User: I'm looking at an 89-residue minibinder for the TipAS antibiotic-recognition domain-containing protein from Nonomuraea. These are the two starting sequences.
Target chain: MSANLNLTPEDRAELFGDFDPDAHAAEAEQRWGGSPAWTESTNRASSYTKEDWRRFMAEAADISARMADAMRSGAPADGDLAMDLVEEHRAHITRWCYTCTYEIHRGLGDMYVSDPRFTTTIDATSPGLATYFQAAIAANATRHNA
Starting binder: MRRRKEELKEELEFLEREYGNESPFYRAFFKVIRLFLKEIEETDDDDEIRRILENLLFFVEAEQIEMQDDEEFVRVADIIIEILEEFLS

Here is the predicted structure of the unmutated complex.
Amino acid sequence: MSANLNLTPEDRAELFGDFDPDAHAAEAEQRWGGSPAWTESTNRASSYTKEDWRRFMAEAADISARMADAMRSGAPADGDLAMDLVEEHRAHITRWCYTCTYEIHRGLGDMYVSDPRFTTTIDATSPGLATYFQAAIAANATRHNA
Amino acid sequence: MRRRKEELKEELEFLEREYGNESPFYRAFFKVIRLFLKEIEETDDDDEIRRILENLLFFVEAEQIEMQDDEEFVRVADIIIEILEEFLS
């Protein structure tokens, strides 16, 4: 049972990191030879174009880059700078994905440090970033009584 | 809708009992699922329940993509997706 994001396997690979030249060739034919895969969707993710997903990812990467800058400058994870950045992160998820409450956001932070596949990806921006992110998320949730 | 909501909770809680303590990832993953289920418990509005479950579906699908090389988790996520899609159909 595949994910119901109304994306072709090629689009999922391109957006989410499994690059395959043959998959891209199939995507190109599908896009220019017929309708987009998700034009009739009723849920939020199904209505997003490939450009929407790229913008979503670019904005997320910008938040991560600014978090890494804060960490490298020595800003504490429980300081206002780091907490305000993860508040932006929470708002970004809410805008694009699902209502990210402070309790859910804590859960995501716990997931980021729970498995090397998350941790390695986040730390590619800067070593230690996943732990810094998780700590800032927890502090921000506490700041908002969660 | 109330009976279906209760059946959904029972199915997801069963999966949590089966897999929820296998790793820190599974524990964190099912903690997030429980938070979505808590939101469903707090409303009787069918449209709100549908919206929350669509949000949960998005979450599970996103995590399945991220963990796509973990064959066991992909199967667990597929079961959850099927349960949610059946409810939403």
How does this design sit on the target?

Expert: It lays its helices 2 and 3 against a mostly helical surface of the target. From helix 2, the binder's Phe25 packs on the target's Met111 and Phe118, Leu35 on Glu103 and Ile104, and Phe36 on Tyr98 and Ile104. Lys31 and Lys38 form salt bridges with the target's Asp110 and Glu103. From helix 3, Phe58 packs on Ala45 and Cys97, while Phe59 reaches Tyr98, Leu108 and Met111. In the loop after it, Asp69 and Asp70 pair with the target's Arg117. So there is a greasy centre with charges around it. Bear in mind that nobody has measured binding here: the structures and the effects of each replacement all come from a structure prediction model. This design is the first baseline.

User: Please excuse the basic question, but what does Leu35 to Phe on helix 2, together with Glu61 to Gln on helix 3, do to affinity for the target?

Expert: The pair reduces it, by prediction, so the baseline stays as it was. The contacts don't explain why. Phe35 still packs on the target's Glu103 and Ile104, as Leu35 did, and Gln61 gains a hydrogen bond to Ser41 where Glu61 had little contact. An added hydrogen bond is evidently no guarantee of a better prediction.

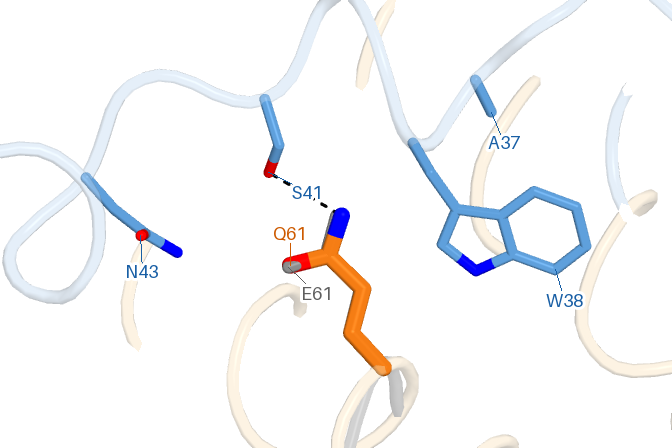
Close-up of Glu61 to Gln, old side chain gray and new one orange, with the target's Ala37, Trp38, Ser41 and Asn43 in blue, and the old binder laid onto the new pose. Here and below, any dashes link polar atoms that lie close in one sampled model; some don't hold up in repeat predictions, and the text doesn't count them.

User: Say what Glu54 to Gln on helix 3 and Glu85 to Ser on helix 4 do to the interaction with the target.

Expert: Nothing notable; the predicted interaction holds, and the baseline is kept. Glu54 only grazes the target's Asn43, whereas Gln54 hydrogen-bonds to Thr42. At position 85 the contact is marginal both before and after, moving from Met1 to the stretch from Ser35 to Ala37. Both residues probably sit too near the edge to matter much.

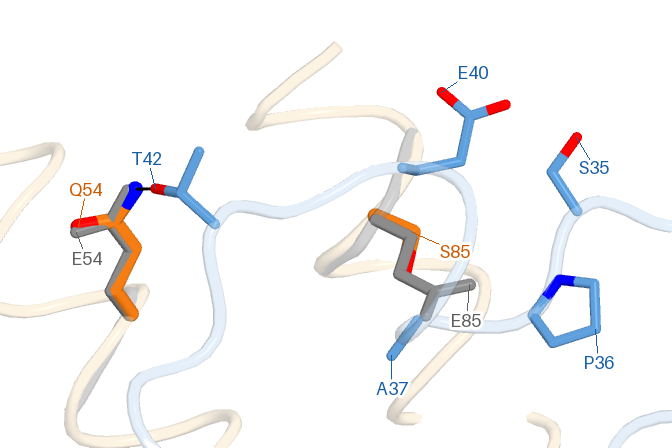
Close-up of Glu54 to Gln and Glu85 to Ser with the target's Ser35, Pro36, Ala37, Glu40 and Thr42, the old binder laid onto the new pose.

User: Verdict on Glu39 to Ile, on helix 2, with Glu66 to Val, on helix 3?

Expert: Detrimental, and by a large margin in the predictions; neither replacement is carried forward. In the baseline, Glu66 packs on the target's Phe118 and Glu39 makes only slight contact with Thr101 and Ile104. With both changed, the model no longer settles on a binding pose it trusts, so the new contacts can't be read and the cause can't be assigned to either residue.

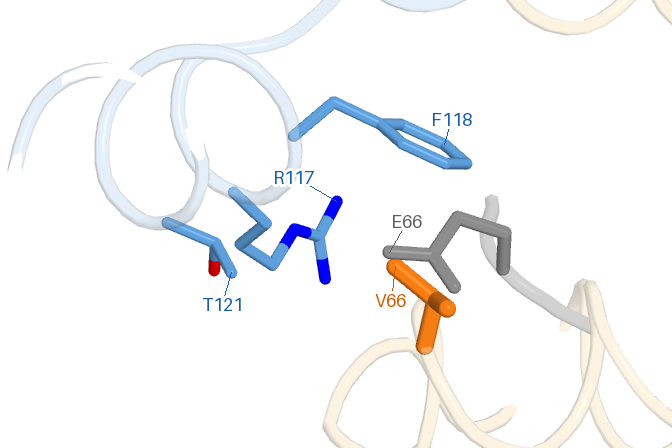
Close-up of Glu66 to Val with the target's Arg117, Phe118 and Thr121.

User: Might the variant with Phe59 to Leu on helix 3 and Asp69 to Pro in the following loop be expected to bind the target more poorly?

Expert: Yes, much poorer binding is expected, and the baseline stands. Phe59 packs on the target's Tyr98, Leu108 and Met111; Leu59 keeps only Tyr98. Meanwhile Pro69 loses the salt bridge that Asp69 makes with Arg117. A smaller side chain and a lost charge plausibly both contribute, but this round can't separate them.

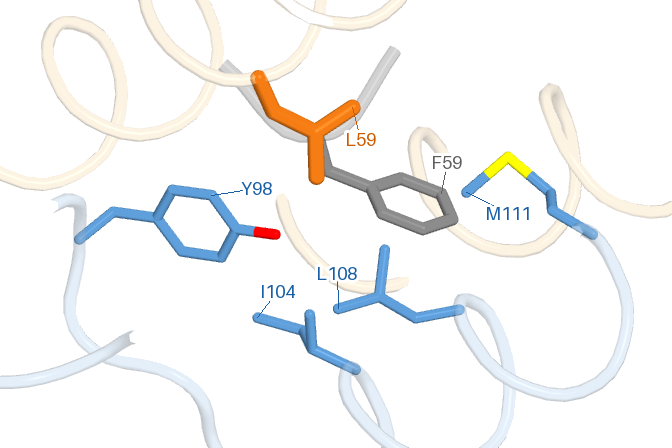
Close-up of Phe59 to Leu with the target's Tyr98, Ile104, Leu108 and Met111.

User: I'm planning to introduce Ala28 to Ser on helix 2 and Phe58 to Ala on helix 3. What happens to binding?

Expert: Predicted binding decreases, so the baseline remains. Phe58 packs on the target's Ala45 and Cys97, while Ala58 touches Tyr98 instead, in a pose that has shifted. Ser28 keeps Met111 but loses Asp110. The likeliest reason is that alanine is too small to fill the space of a phenyl ring, though Ser28 may share the blame.

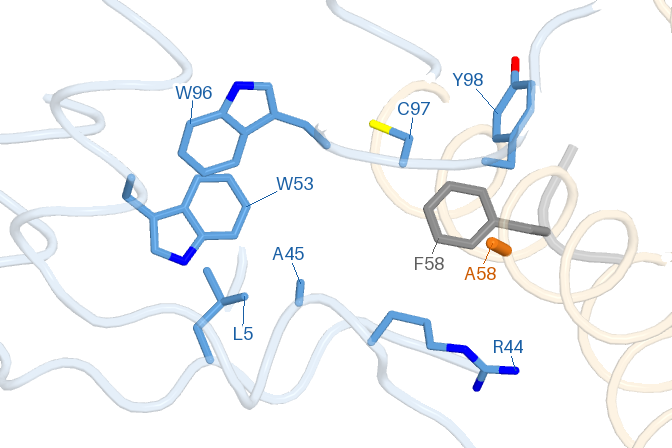
Close-up of Phe58 to Ala with the target's Leu5, Arg44, Ala45, Trp53, Trp96, Cys97 and Tyr98.

User: What do Phe25 to Ser, on helix 2, and Gln68 to Asn, in the loop after helix 3, do to affinity?

Expert: They reduce it strongly, according to the model, and the baseline is unchanged. Phe25 packs on the target's Met111 and Phe118; Ser25 gives that up for a hydrogen bond to Asp115. The pose shifts, and Pro24, Phe59 and Met67 each lose a contact too. Position 68 has little contact either way. A small polar side chain probably can't replace an aromatic ring against Met111 and Phe118.

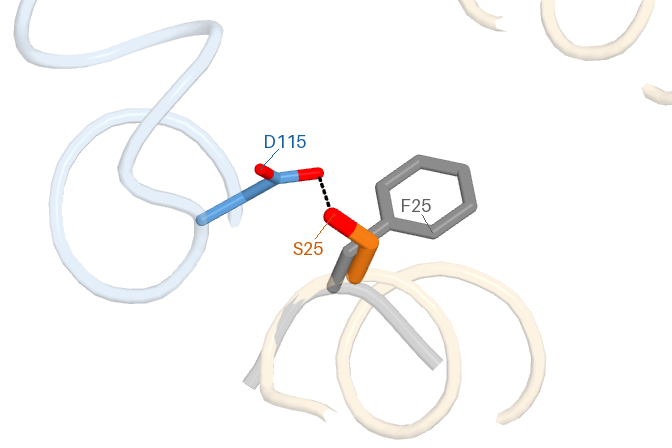
Close-up of Phe25 to Ser with the target's Asp115, the old binder laid onto the new pose.

User: Say what Asn55 to Asp and Glu66 to Tyr, both on helix 3, do to the interaction.

Expert: They tighten it by a large margin in the predictions, and both join the baseline. Asp55 still packs on the target's Tyr98, as Asn55 did, and adds a hydrogen bond to the backbone of Thr99. Tyr66 keeps the packing on Phe118 and gains both packing and a hydrogen bond at Thr121. A ring suits a neighbour like Phe118 better than a charged carboxylate does, which may be part of the gain. The two came together, so their shares are unknown.

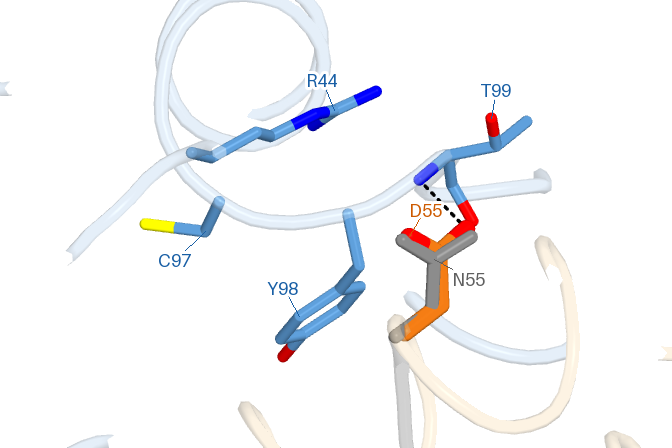
Close-up of Asn55 to Asp with the target's Arg44, Cys97, Tyr98 and Thr99.

User: Verdict on Leu35 to Arg, on helix 2, with the new Tyr66 changed to His?

Expert: Detrimental, by prediction; the baseline keeps Leu35 and Tyr66. Arg35 still packs on the target's Glu103 and Ile104 and even adds a hydrogen bond to the backbone of Glu103. His66, however, holds only Phe118, losing everything Tyr66 has at Thr121. That loss may explain the result, although a charged side chain at 35 could also be a poor match for Ile104.

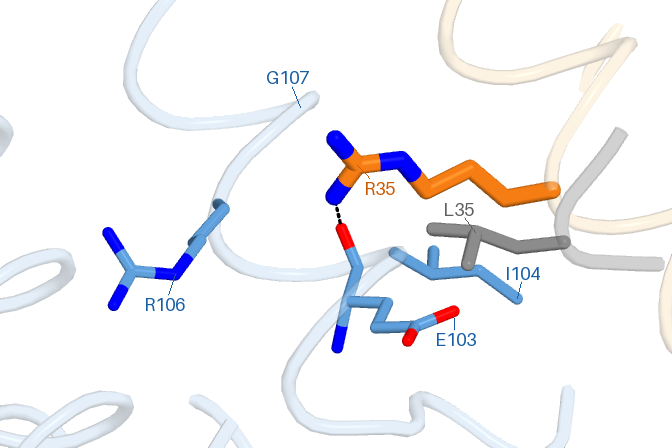
Close-up of Leu35 to Arg with the target's Glu103, Ile104, Arg106 and Gly107.

User: Might the variant with Phe25 to Tyr and Leu35 to Phe, both on helix 2, be expected to bind more poorly?

Expert: Yes, poorer binding is expected, and the baseline holds. Yet Tyr25 touches more than Phe25 does, adding the target's Ser114 and Asp115 to Met111 and Phe118, and Phe35 keeps both of Leu35's contacts. The visible losses are elsewhere: Leu57 comes off Thr42 and Met67 off Phe118. The contacts at the two replaced positions don't account for the drop.

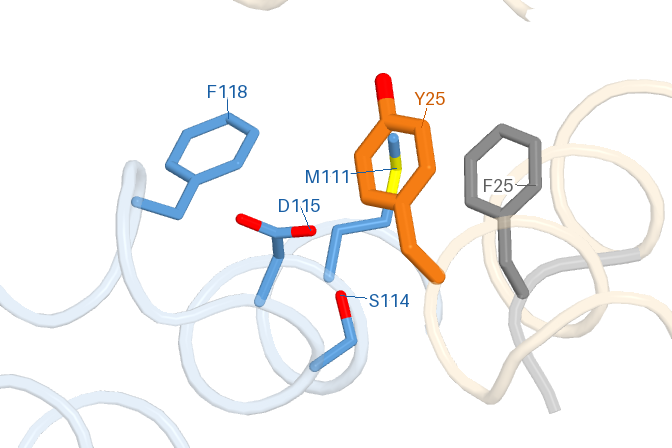
Close-up of Phe25 to Tyr with the target's Met111, Ser114, Asp115 and Phe118.

User: I'm planning to introduce Asp55 to Trp on helix 3 and Glu85 to Gln on helix 4. What happens to binding?

Expert: Predicted binding decreases sharply, so Asp55 and Glu85 stay in the baseline. Trp55 packs on the target's Tyr98 and Thr99 but loses Asp55's hydrogen bond to the Thr99 backbone, and Leu57 comes away from Thr42. Position 85 grazes Thr39 before and after. Tryptophan is probably too bulky here, and it lacks the acid group.

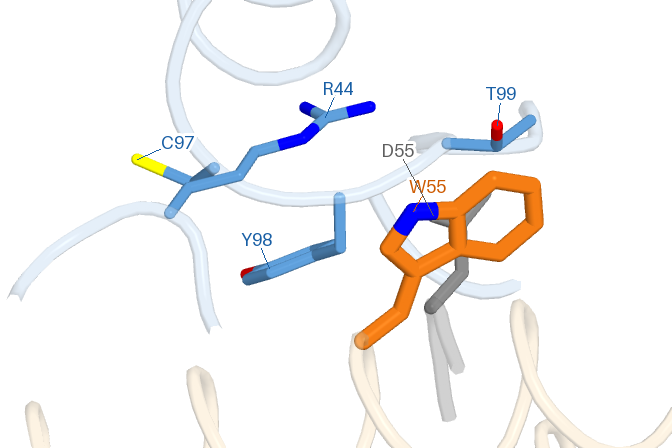
Close-up of Asp55 to Trp with the target's Arg44, Cys97, Tyr98 and Thr99.

User: What do Asp55 to Asn and Met67 to Trp, both on helix 3, do to affinity?

Expert: They reduce it in the predictions, and the baseline is retained. Asn55 packs on the target's Tyr98 but lacks the hydrogen bond to Thr99. Trp67 touches the same three residues as Met67: Asp115, Arg117 and Phe118. The pose shifts, and Leu57 and Tyr66 lose their contacts with Thr42 and Thr121. Losing the acid at 55 is a plausible cause, but the bulk of Trp67 could be another.

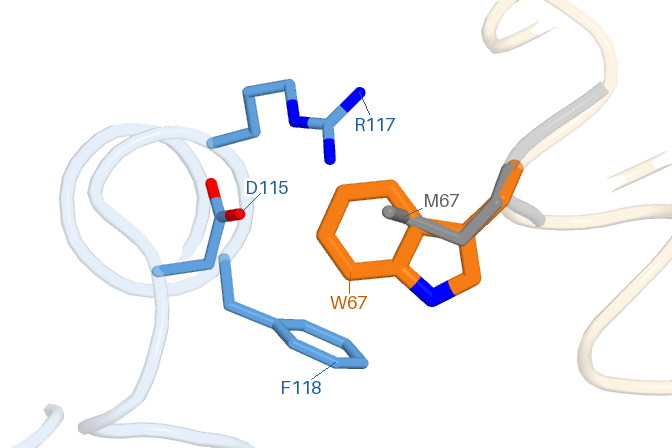
Close-up of Met67 to Trp with the target's Asp115, Arg117 and Phe118, the old binder laid onto the new pose.

User: Say what Ala28 to Val and Phe36 to Leu, both on helix 2, do to the interaction.

Expert: They loosen it considerably, by prediction, and neither is kept. Val28 adds the target's Gly107 to Ala28's contacts with Asp110 and Met111, and Leu36 still reaches Tyr98 and Ile104. But nearby, Phe29 loses Met111, Lys31 loses its salt bridge with Asp110, and Phe59 loses Leu108. One reading is that the larger Val28 pushes the helix off its best fit; the smaller Leu36 may matter as well.

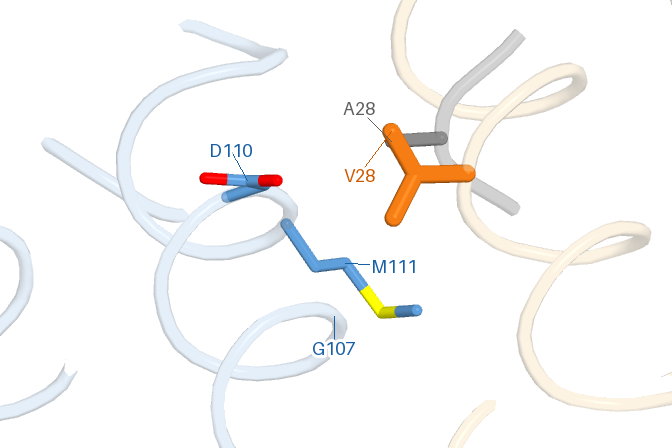
Close-up of Ala28 to Val with the target's Gly107, Asp110 and Met111.

User: Verdict on Phe25 to Ser, on helix 2, combined with Phe58 to Val, on helix 3?

Expert: Detrimental, and severely so in the predictions; the baseline keeps both phenylalanines. Ser25 again trades packing on the target's Met111 and Phe118 for a hydrogen bond to Asp115. Phe58 now packs on Trp38, Ala45, Cys97 and Tyr98, and Val58 retains only Cys97. The pose shifts, and new hydrogen bonds from Glu39 and Glu54 don't rescue it. Lost nonpolar bulk at both sites is the likely reason.

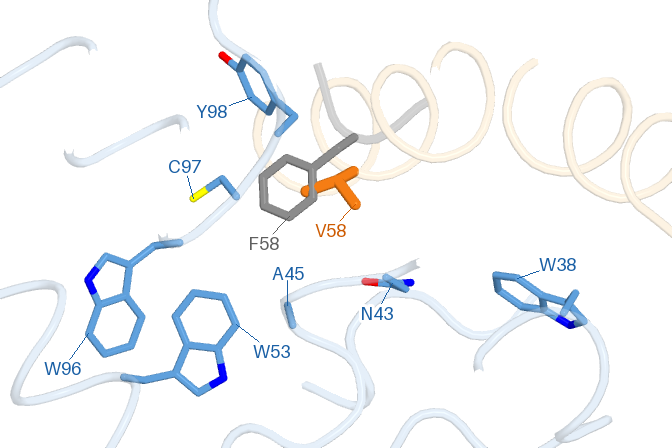
Close-up of Phe58 to Val with the target's Trp38, Asn43, Ala45, Trp53, Trp96, Cys97 and Tyr98.

User: Might the variant with Ile65 to Tyr on helix 3 and Asp70 to Tyr in the loop be expected to bind more poorly?

Expert: No; it should bind better, according to the model, and both replacements enter the baseline. Tyr65 keeps Ile65's packing on the target's Trp38 and adds Phe16. Tyr70 gives up Asp70's salt bridge with Arg117 but still packs on it. Lys38's salt bridge with Glu103 and Tyr66's packing on Thr121 also go, while Glu63 gains Phe118. Extra aromatic contact at 65 may outweigh the lost charge pairs, though the two replacements aren't separated.

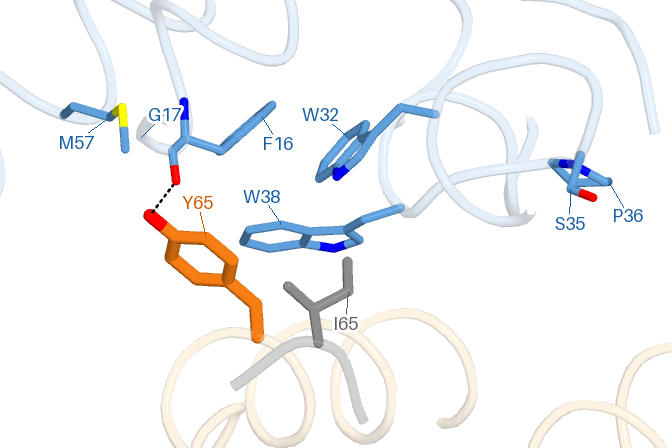
Close-up of Ile65 to Tyr with the target's Phe16, Gly17, Trp32, Ser35, Pro36, Trp38 and Met57.

User: I'm planning to introduce Phe36 to Ile on helix 2 and Phe58 to Asp on helix 3. What happens to binding?

Expert: Predicted binding decreases, and the baseline stays put. Ile36 keeps the target's Ile104 but loses Tyr98. Asp58 keeps Tyr98 but loses Trp38, Ala45 and Cys97. A charged side chain is probably a poor substitute for a ring in that nonpolar setting, with the smaller Ile36 possibly adding to the loss.

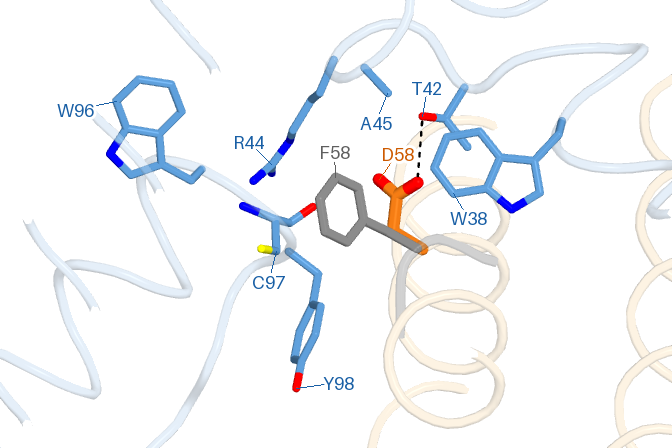
Close-up of Phe58 to Asp with the target's Trp38, Thr42, Arg44, Ala45, Trp96, Cys97 and Tyr98.

User: What do Phe58 to Met and Tyr65 to Met, both on helix 3, do to affinity?

Expert: Together they leave it about where it was, by prediction, so the baseline is not replaced. Met58 holds only the target's Cys97, and Met65 gives up Phe16 and Trp38 for a faint touch on Met1. On contacts alone a loss would be no surprise. Perhaps methionine, being long and nonpolar, is an adequate stand-in at 58, where alanine, valine and aspartate appeared in weaker variants.

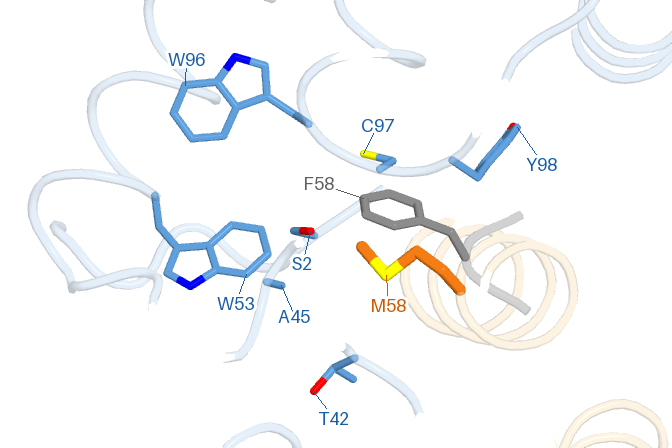
Close-up of Phe58 to Met with the target's Ser2, Thr42, Ala45, Trp53, Trp96, Cys97 and Tyr98.

User: Say what Glu61 to His on helix 3 and Asp69 to Glu in the loop do to the interaction.

Expert: Nothing notable; the predicted interaction holds, and the baseline is unchanged. Glu61 packs on the target's Trp38 and hydrogen-bonds to Ser41; His61 packs on both without the hydrogen bond. Position 69 brushes Arg117 either way. Asp55 also loses a salt bridge with Arg44, so the contacts alone would not have foretold so even a result.

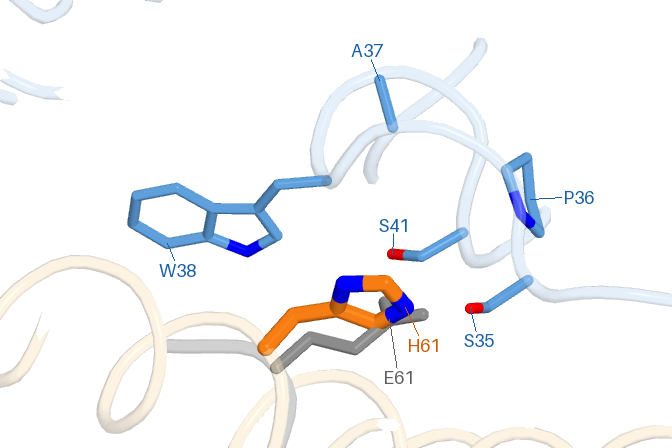
Close-up of Glu61 to His with the target's Ser35, Pro36, Ala37, Trp38 and Ser41.

User: Which design comes out best overall?

Expert: The baseline carrying Asn55 to Asp, Ile65 to Tyr, Glu66 to Tyr and Asp70 to Tyr. It is predicted to bind far better than the starting design, with a confidently modelled interface.
Final binder: MRRRKEELKEELEFLEREYGNESPFYRAFFKVIRLFLKEIEETDDDDEIRRILEDLLFFVEAEQYYMQDYEEFVRVADIIIEILEEFLS

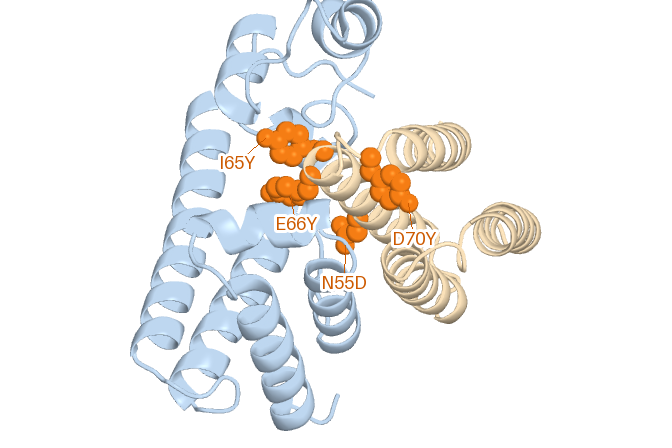
The whole final complex, target pale blue and binder pale orange, with the side chains that differ from the start as orange spheres.

User: So what does this target want from a binder?

Expert: The predictions favor a nonpolar, largely aromatic core. Keep Phe25 against the target's Met111 and Phe118: serine there is in two strongly weakened variants with different partners, and tyrosine in a weaker one. Phe36 and Phe59 look worth keeping for Tyr98 and its neighbours, since smaller side chains appear only in losing pairs. Position 58 wants nonpolar bulk facing Ala45 and Cys97; phenylalanine is the safe choice, and methionine seems tolerable.

On helix 2, keep Ala28 small and nonpolar, and leave Leu35 alone, though the evidence for both comes from paired replacements. At 55, aspartate is favored beside Tyr98 and Thr99, over asparagine or tryptophan. At 66, tyrosine suits Phe118. Tyr65 and Tyr70 arrive together in an improved design, but Tyr65 may not be essential, given the methionine result.

Positions 54, 61 and 85 look more forgiving, as does 69 when the acid is kept. Avoid trading core packing for a lone hydrogen bond, and avoid judging a replacement by its contact list alone. Nearly all these lessons rest on paired changes, so single replacements would be the clearest next test.